Substitutions in a minibinder against a Deinococcus glutamate ligase domain

The target is a glutamate ligase domain-containing protein from an unclassified Deinococcus.

Target sequence: MSAHSMTCCGCTAHPARLERFQVDGRTILIDGAHNPHATRALADALQGTGVHTLLFGNLARKDTGATLDPLLPLTPLRVFTAPGDLATPPRELAATHAGEAVPDMTAALDRALALTPPGGTLLVTGSLYLAGHVRAQLLALTP

Starting binder: SALEEVVEEILEHLEKNFPGDLGLIFDAEGDVDEDALESLYDHMDQEELAERGISEEDFFAAAREAIRLYEERRAA

A model of the two together, with the target as the first chain:
Amino acid sequence: MSAHSMTCCGCTAHPARLERFQVDGRTILIDGAHNPHATRALADALQGTGVHTLLFGNLARKDTGATLDPLLPLTPLRVFTAPGDLATPPRELAATHAGEAVPDMTAALDRALALTPPGGTLLVTGSLYLAGHVRAQLLALTP
Amino acid sequence: SALEEVVEEILEHLEKNFPGDLGLIFDAEGDVDEDALESLYDHMDQEELAERGISEEDFFAAAREAIRLYEERRAA
């Protein structure tokens, strides 16, 4: 198993940076969007591209509902996780929206990958810290 | 000084939460993303910082210095 990353400082894109990884035939898109403006821009960029699974987590201090709302039309297959102790509880998100609550970020990535078929795209977003954790987890797989 | 201590604390925080590189912290222009700085501040005990005399503006300045130091250490 291997993961490949391309980080492009200075590349022009939407306000949030999309980083792409390949894991076992799946595409993983990582973006640190964590407010409603950023997630709306992200959703606009990804609409119609075939996002299969969403891995999302957000801080309780943020307006999590407004931050999540633009992402909901991308896919009904969602894993909610906790990017640290100050996160919006994933069970609250799963009580309001279709999805699974998996508070541990490492386990959440594993679950989201299991839900994503080969050739499918997994979007990881909602928190800078979730993006950072998942990125580190994927980089540890790179030989 | 209190500010120098906060710089070091932020640097350790960055190394723990964003190991490898700070690509997620930078915008498309290669500048530090202001939304990323806000996120760092949101993860802090802001009342504790205020008790130490560290304003939000002071924190952002300290965070930018910590990011610079992170990049120096990674390049070495």

All structures and binding effects described here are computed predictions, however plausible, and none has been measured.

Q: How does a candidate with D21Y, E38G and Q46E compare with the starting binder, the first incumbent?

A: Predicted binding is much weaker. D21Y removes a loop carboxylate paired with target R135, E38G puts a helix-weakening glycine near target K62, and Q46E adds charge near target R61. The candidate has no reliable placement, and the three effects cannot be separated.

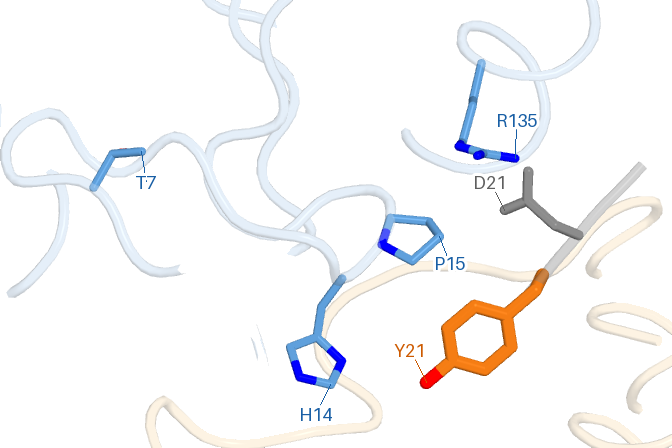
D21Y near target H14, P15 and R135, with the old side chain gray, the new one orange and target residues blue. Only one of the repeated predictions is pictured each time, with dashes for its possible hydrogen bonds; the description keeps to bonds found in a majority of the models.

Q: What happens with F18Y and H43S?

A: The pair is predicted to be strongly deleterious. In the incumbent, loop residue F18 lies against target L128, Y129 and G132, while H43 in helix 2 meets target L59 and Y129. Either new hydroxyl might suit these largely nonpolar surfaces poorly, but the modelled complex is too uncertain to tell.

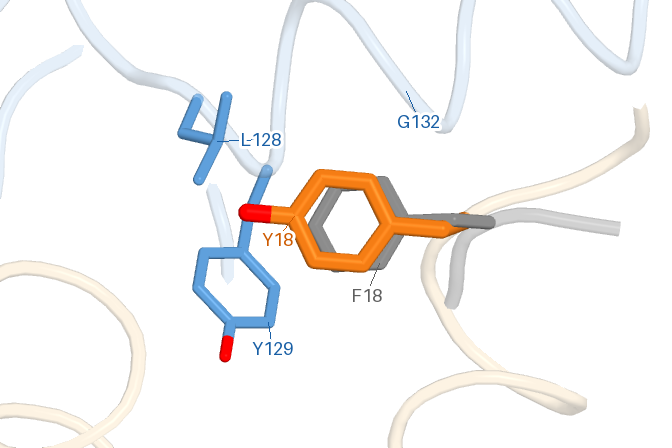
F18Y, laid onto the earlier design's pose, with target L128, Y129 and G132.

Q: What do F26L and D42E do together?

A: They are predicted to be neutral, so the incumbent stays. The binder's loop gains a backbone hydrogen bond from L26 to target R17. In helix 2, E42 keeps the salt bridge to target K62 but loses a backbone hydrogen bond to target R61. Gains and losses may cancel.

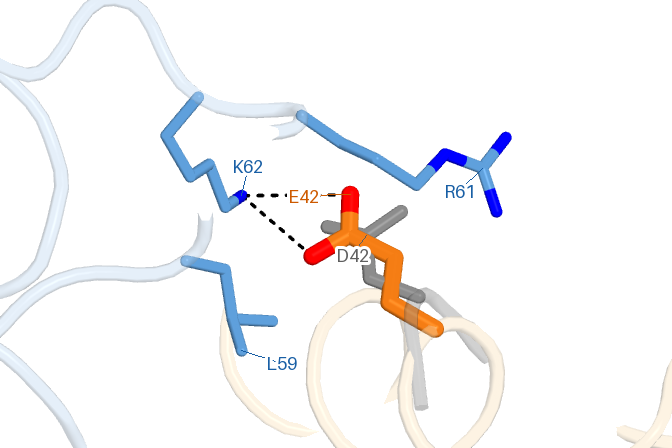
D42E beside target L59, R61 and K62.

Q: How does N17I, in helix 1, fare?

A: It is a poorer predicted binder. Isoleucine rests on target Y129 just as asparagine does. Elsewhere, binder S39 loses touch with target H34, while binder D42 and H43 gain contacts. These shifts offer no clear explanation.

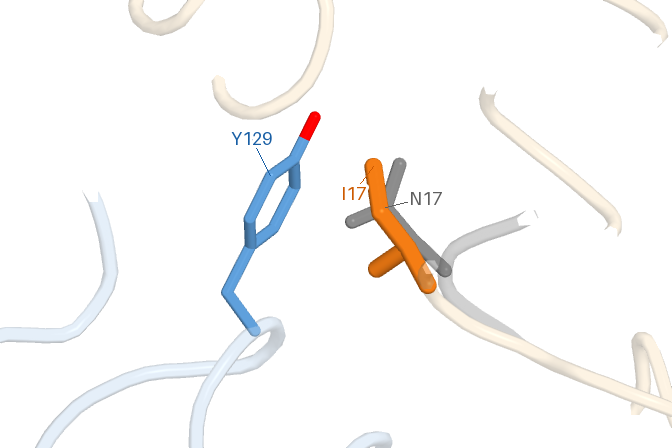
N17I beside target Y129.

Q: What is the effect of D21H, G30Q and D42E?

A: Predicted affinity falls, and the binding arrangement is uncertain. D42E was tolerated alongside F26L, which points toward the two loop substitutions. Histidine cannot supply the negative charge that suits target R135. G30 has no lasting target contact, but its flexibility may matter to the binder's loop.

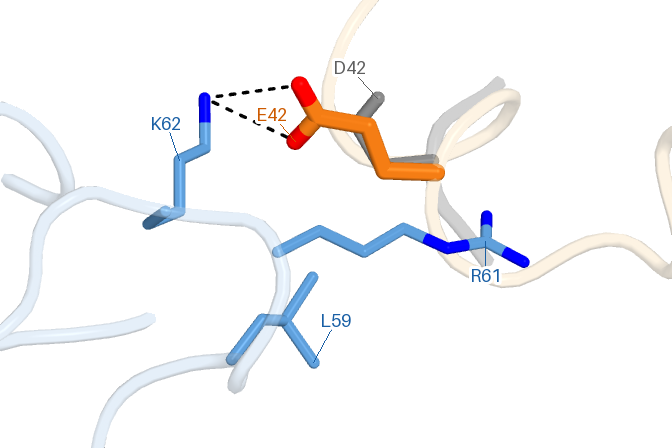
D42E with target L59, R61 and K62.

Q: How does the loop respond to D21E, L24V and F26M?

A: This candidate ranks better and becomes the incumbent. E21 preserves the salt bridge to target R135. Where L24 touches target A131 and R135, the smaller V24 sits against target L128 and G132, and the backbones of V24 and M26 both hydrogen-bond to target R17. The loop may be seated better, although binder D35 and S39 lose contacts with target H34. No single substitution can take the credit.

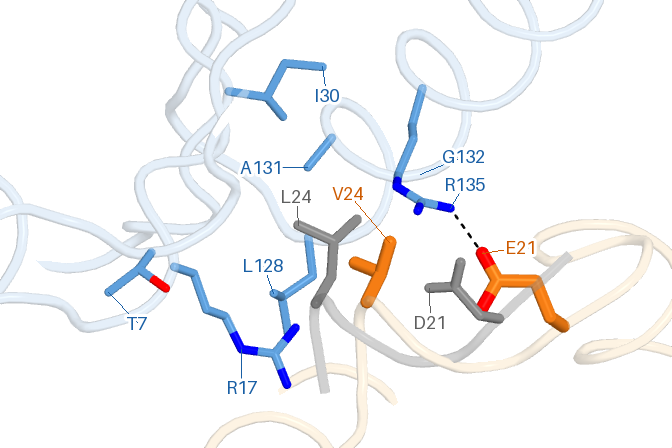
L24V and D21E among target R17, L128, A131, G132 and R135.

Q: What follows from V24F and H43R?

A: The candidate ranks far worse and has no dependable docked position. Phenylalanine may crowd the space valine occupies by target L128 and G132. Arginine brings length and charge to where H43 touches target L59 and Y129 and now hydrogen-bonds to the backbone of target P83. Either could be responsible.

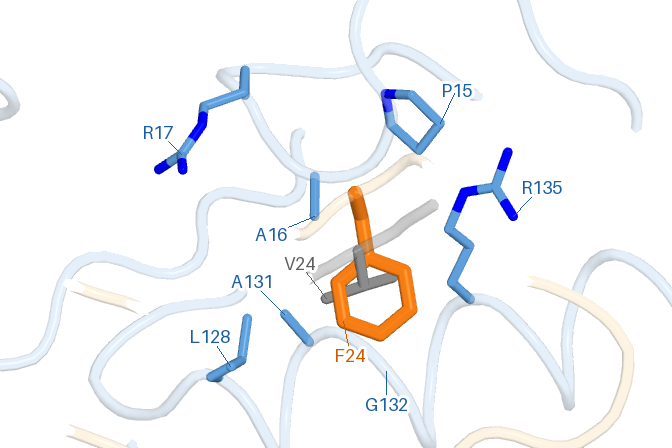
V24F among target A16, R17, L128, G132 and R135.

Q: What about E21Y with H43V?

A: Predicted affinity falls sharply, and no trustworthy complex emerges. Tyrosine gives up the charge pairing with target R135, and valine, a weak helix former, cannot make histidine's bond to target P83. Every candidate so far without an acid at binder position 21 has lost ground, though each carries other substitutions.

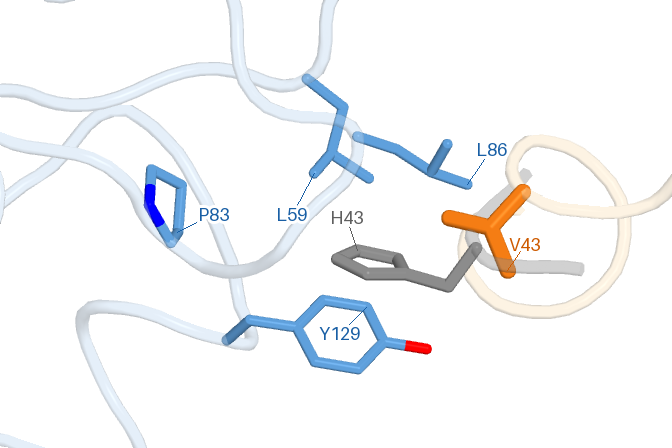
H43V near target L59, P83, L86 and Y129.

Q: What does D33E do on its own?

A: It is predicted to be beneficial and joins the incumbent. This loop position forms a salt bridge with target R17 both before and after. The extra methylene may let the charges meet with less strain, a difference that the contacts alone do not reveal.

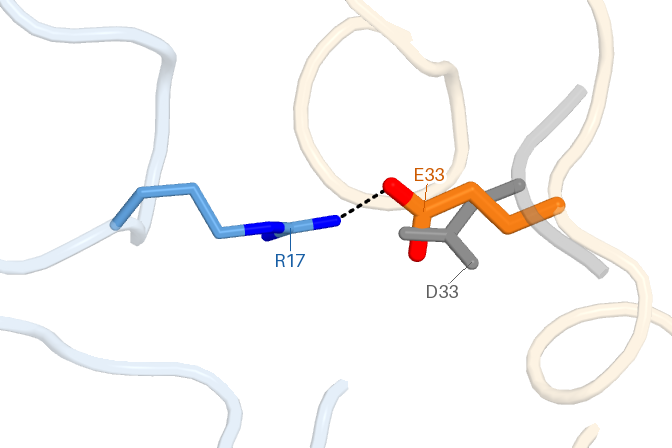
D33E beside target R17.

Q: How do the loop substitutions D27I and A28M compare with the incumbent?

A: They give a much poorer predicted binder. Both original residues only graze target H14. M28 now presses against it, I27 makes no persistent contact, and the binder shifts. Despite some new contacts, binder P19, G23 and V24 lose theirs with target A136, H14 and A16, respectively. Added bulk may displace the loop.

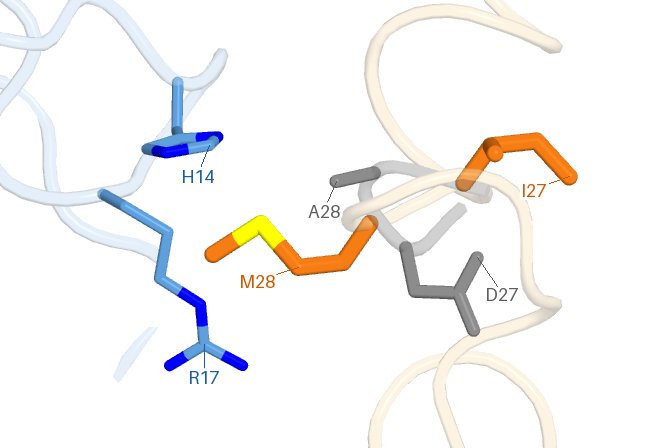
A28M and D27I near target H14 and R17.

Q: What results from A28S, E33D and H43R?

A: Predicted binding is far weaker. S28 still just brushes target H14, and D33 keeps its bridge to target R17 but undoes the previous improvement. R43 touches target L59 and Y129 without bonding to P83, while binder F18 and L40 lose contact with target L128 and Y129, respectively. Arginine may disturb this patch, but its effect is not isolated.

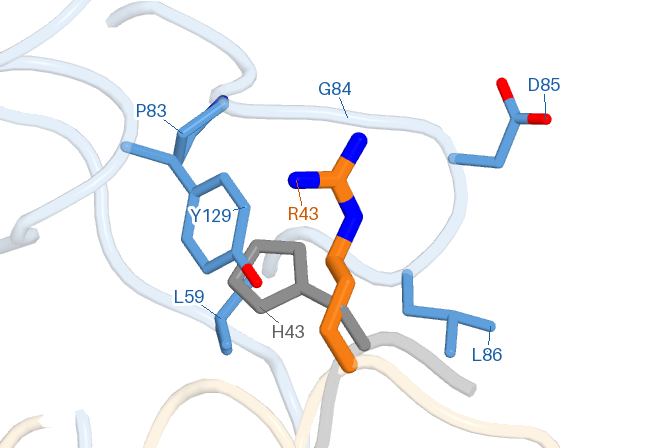
H43R among target L59, P83, L86 and Y129.

Q: How does F18W alone fare?

A: It is predicted to be highly deleterious. Tryptophan covers the same target residues, L128, Y129 and G132, but its neighbors rearrange. Binder N17 leaves target Y129, binder P19 moves from target A136 to H133, and binder G23 loses its bond to target H14. The site seems sized for phenylalanine, which also fits the result for the F18Y candidate.

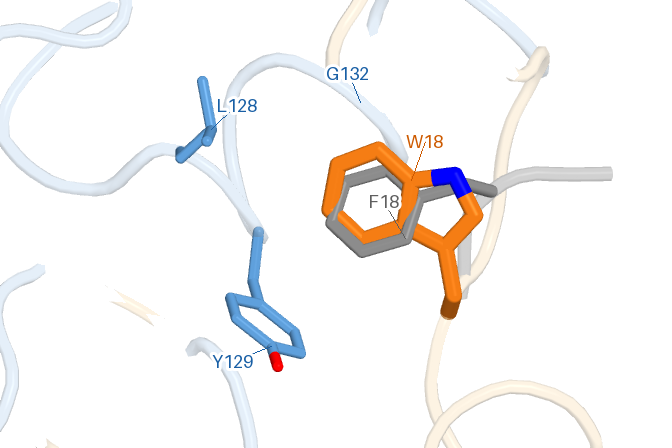
F18W against target L128, Y129 and G132.

Q: What happens with M44Y and Q46I, where helix 2 leads into helix 3?

A: The candidate ranks worse. Position 44 trades a faint contact with target L86 for an equally faint one with target R61, and I46 lies more closely against R61 than glutamine does. Nonpolar bulk may be a poor partner for that charged residue, but the contacts do not settle the cause.

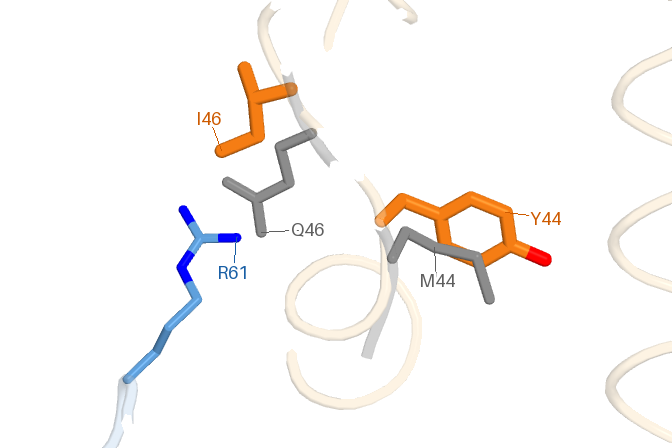
Q46I and M44Y near target R61.

Q: What is the effect of E56K, in helix 4?

A: Predicted affinity is about the same, and the incumbent stays. Neither side chain holds a contact with the target, which probably explains why reversing the charge matters so little.

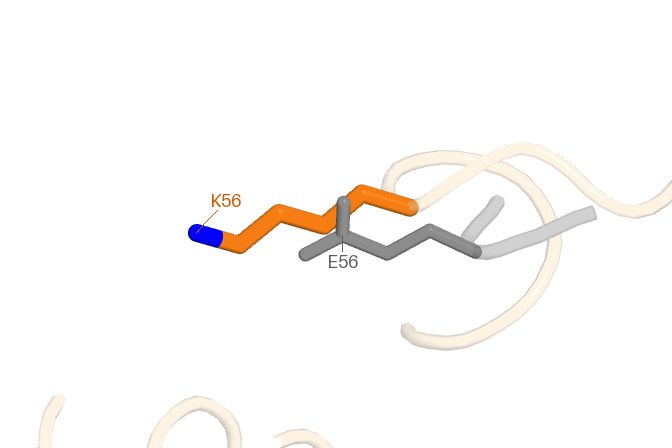
E56K, with no target residue close enough to draw.

Q: How does I10L, in helix 1, compare?

A: It is predicted to be neutral and is not kept. One aliphatic side chain replaces another of the same size, and neither engages the target.

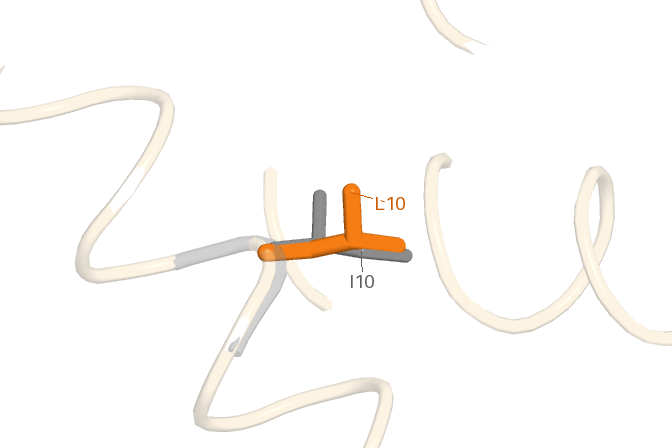
I10L, with no target residue nearby to draw.

Q: What does D42E do by itself?

A: Predicted binding is essentially unchanged, so D42 remains. In this incumbent, aspartate pairs with both target R61 and K62, whereas glutamate lies along K62 and pairs only with it. Either acid appears adequate for this basic loop.

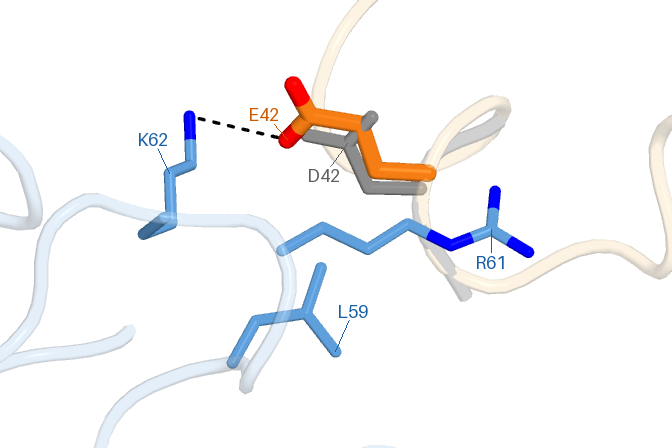
D42E near target L59, R61 and K62.

Q: How does the loop substitution P19K fare?

A: Predicted affinity falls. Proline rests on target A136, which lysine scarcely reaches, and neighboring binder F18 loses contact with target L128. Proline's rigidity may help hold F18 in place, and new contacts elsewhere apparently do not compensate.

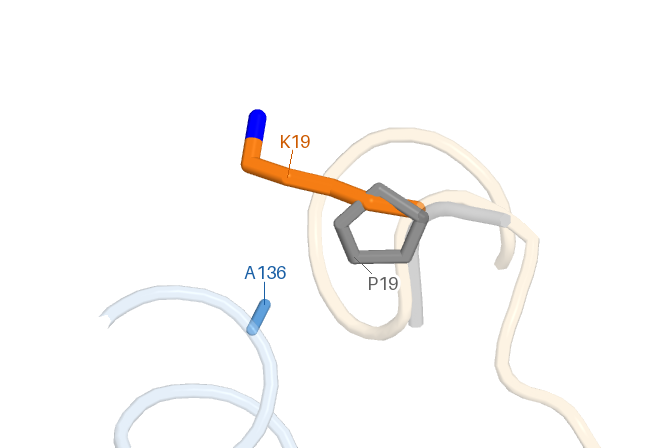
P19K beside target A136.

Q: What do I10L and H43A do together?

A: Predicted binding is much stronger, and this candidate becomes the incumbent. L10 still makes no target contact and was neutral alone, so H43A is the likely cause. Alanine keeps contact with target Y129 while giving up L59 and P83. Binder S39 now hydrogen-bonds to target H34 and K62, and the M44 backbone to target R61, although binder V24 and L40 lose some packing. A small, helix-favoring residue may let helix 2 settle better. Serine and valine are also small, but they favor helices less and appeared only alongside other suspect substitutions.

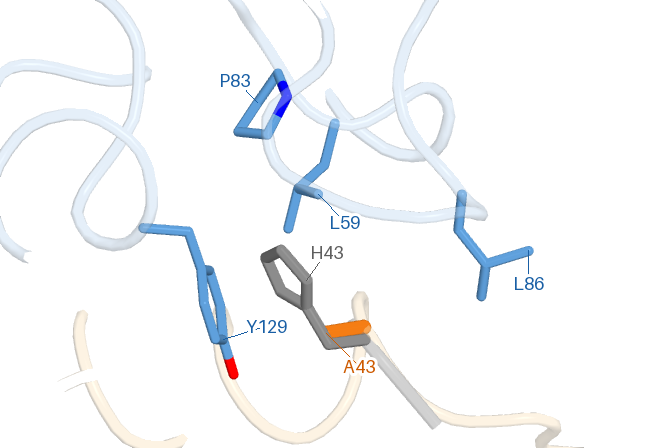
H43A with target L59, P83, L86 and Y129.

That candidate is the best overall. It carries I10L, D21E, L24V, F26M, D33E and H43A, ranks far better than the start, and has a confidently predicted interface.

Final binder: SALEEVVEELLEHLEKNFPGELGVIMDAEGDVEEDALESLYDAMDQEELAERGISEEDFFAAAREAIRLYEERRAA

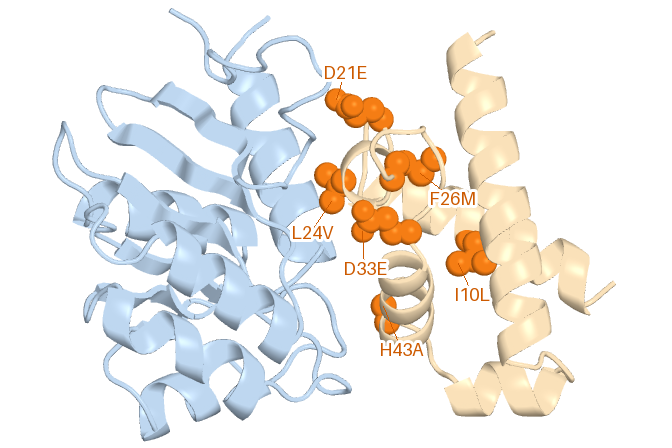
The whole final complex, with the target pale blue, the binder pale orange and side chains that differ from the start as orange spheres.

The predictions favor a close fit over target L128, Y129 and G132. Binder F18 supplies the central ring, with H13 and N17 against target Y129, P19 on target A136 and a compact V24 by target A16 and L128. At binder position 43, alanine is the preferred partner for target Y129.

Around this patch, the models favor acids facing the target's basic residues: glutamate at binder position 21 for R135, glutamate rather than aspartate at 33 for R17, and either acid at 42 for K62. Hydrogen bonds from binder S39 and the backbones of M26, D42 and M44 complete the interface, while binder positions 10 and 56 tolerate the changes tried.

The clearest substitutions to avoid are F18W, P19K and N17I, each predicted to be deleterious alone. Removing the charge at binder position 21, placing arginine at 43, and adding bulk at 24, 27 and 28 or at 44 and 46 also look unfavorable, though that evidence comes only from combined substitutions.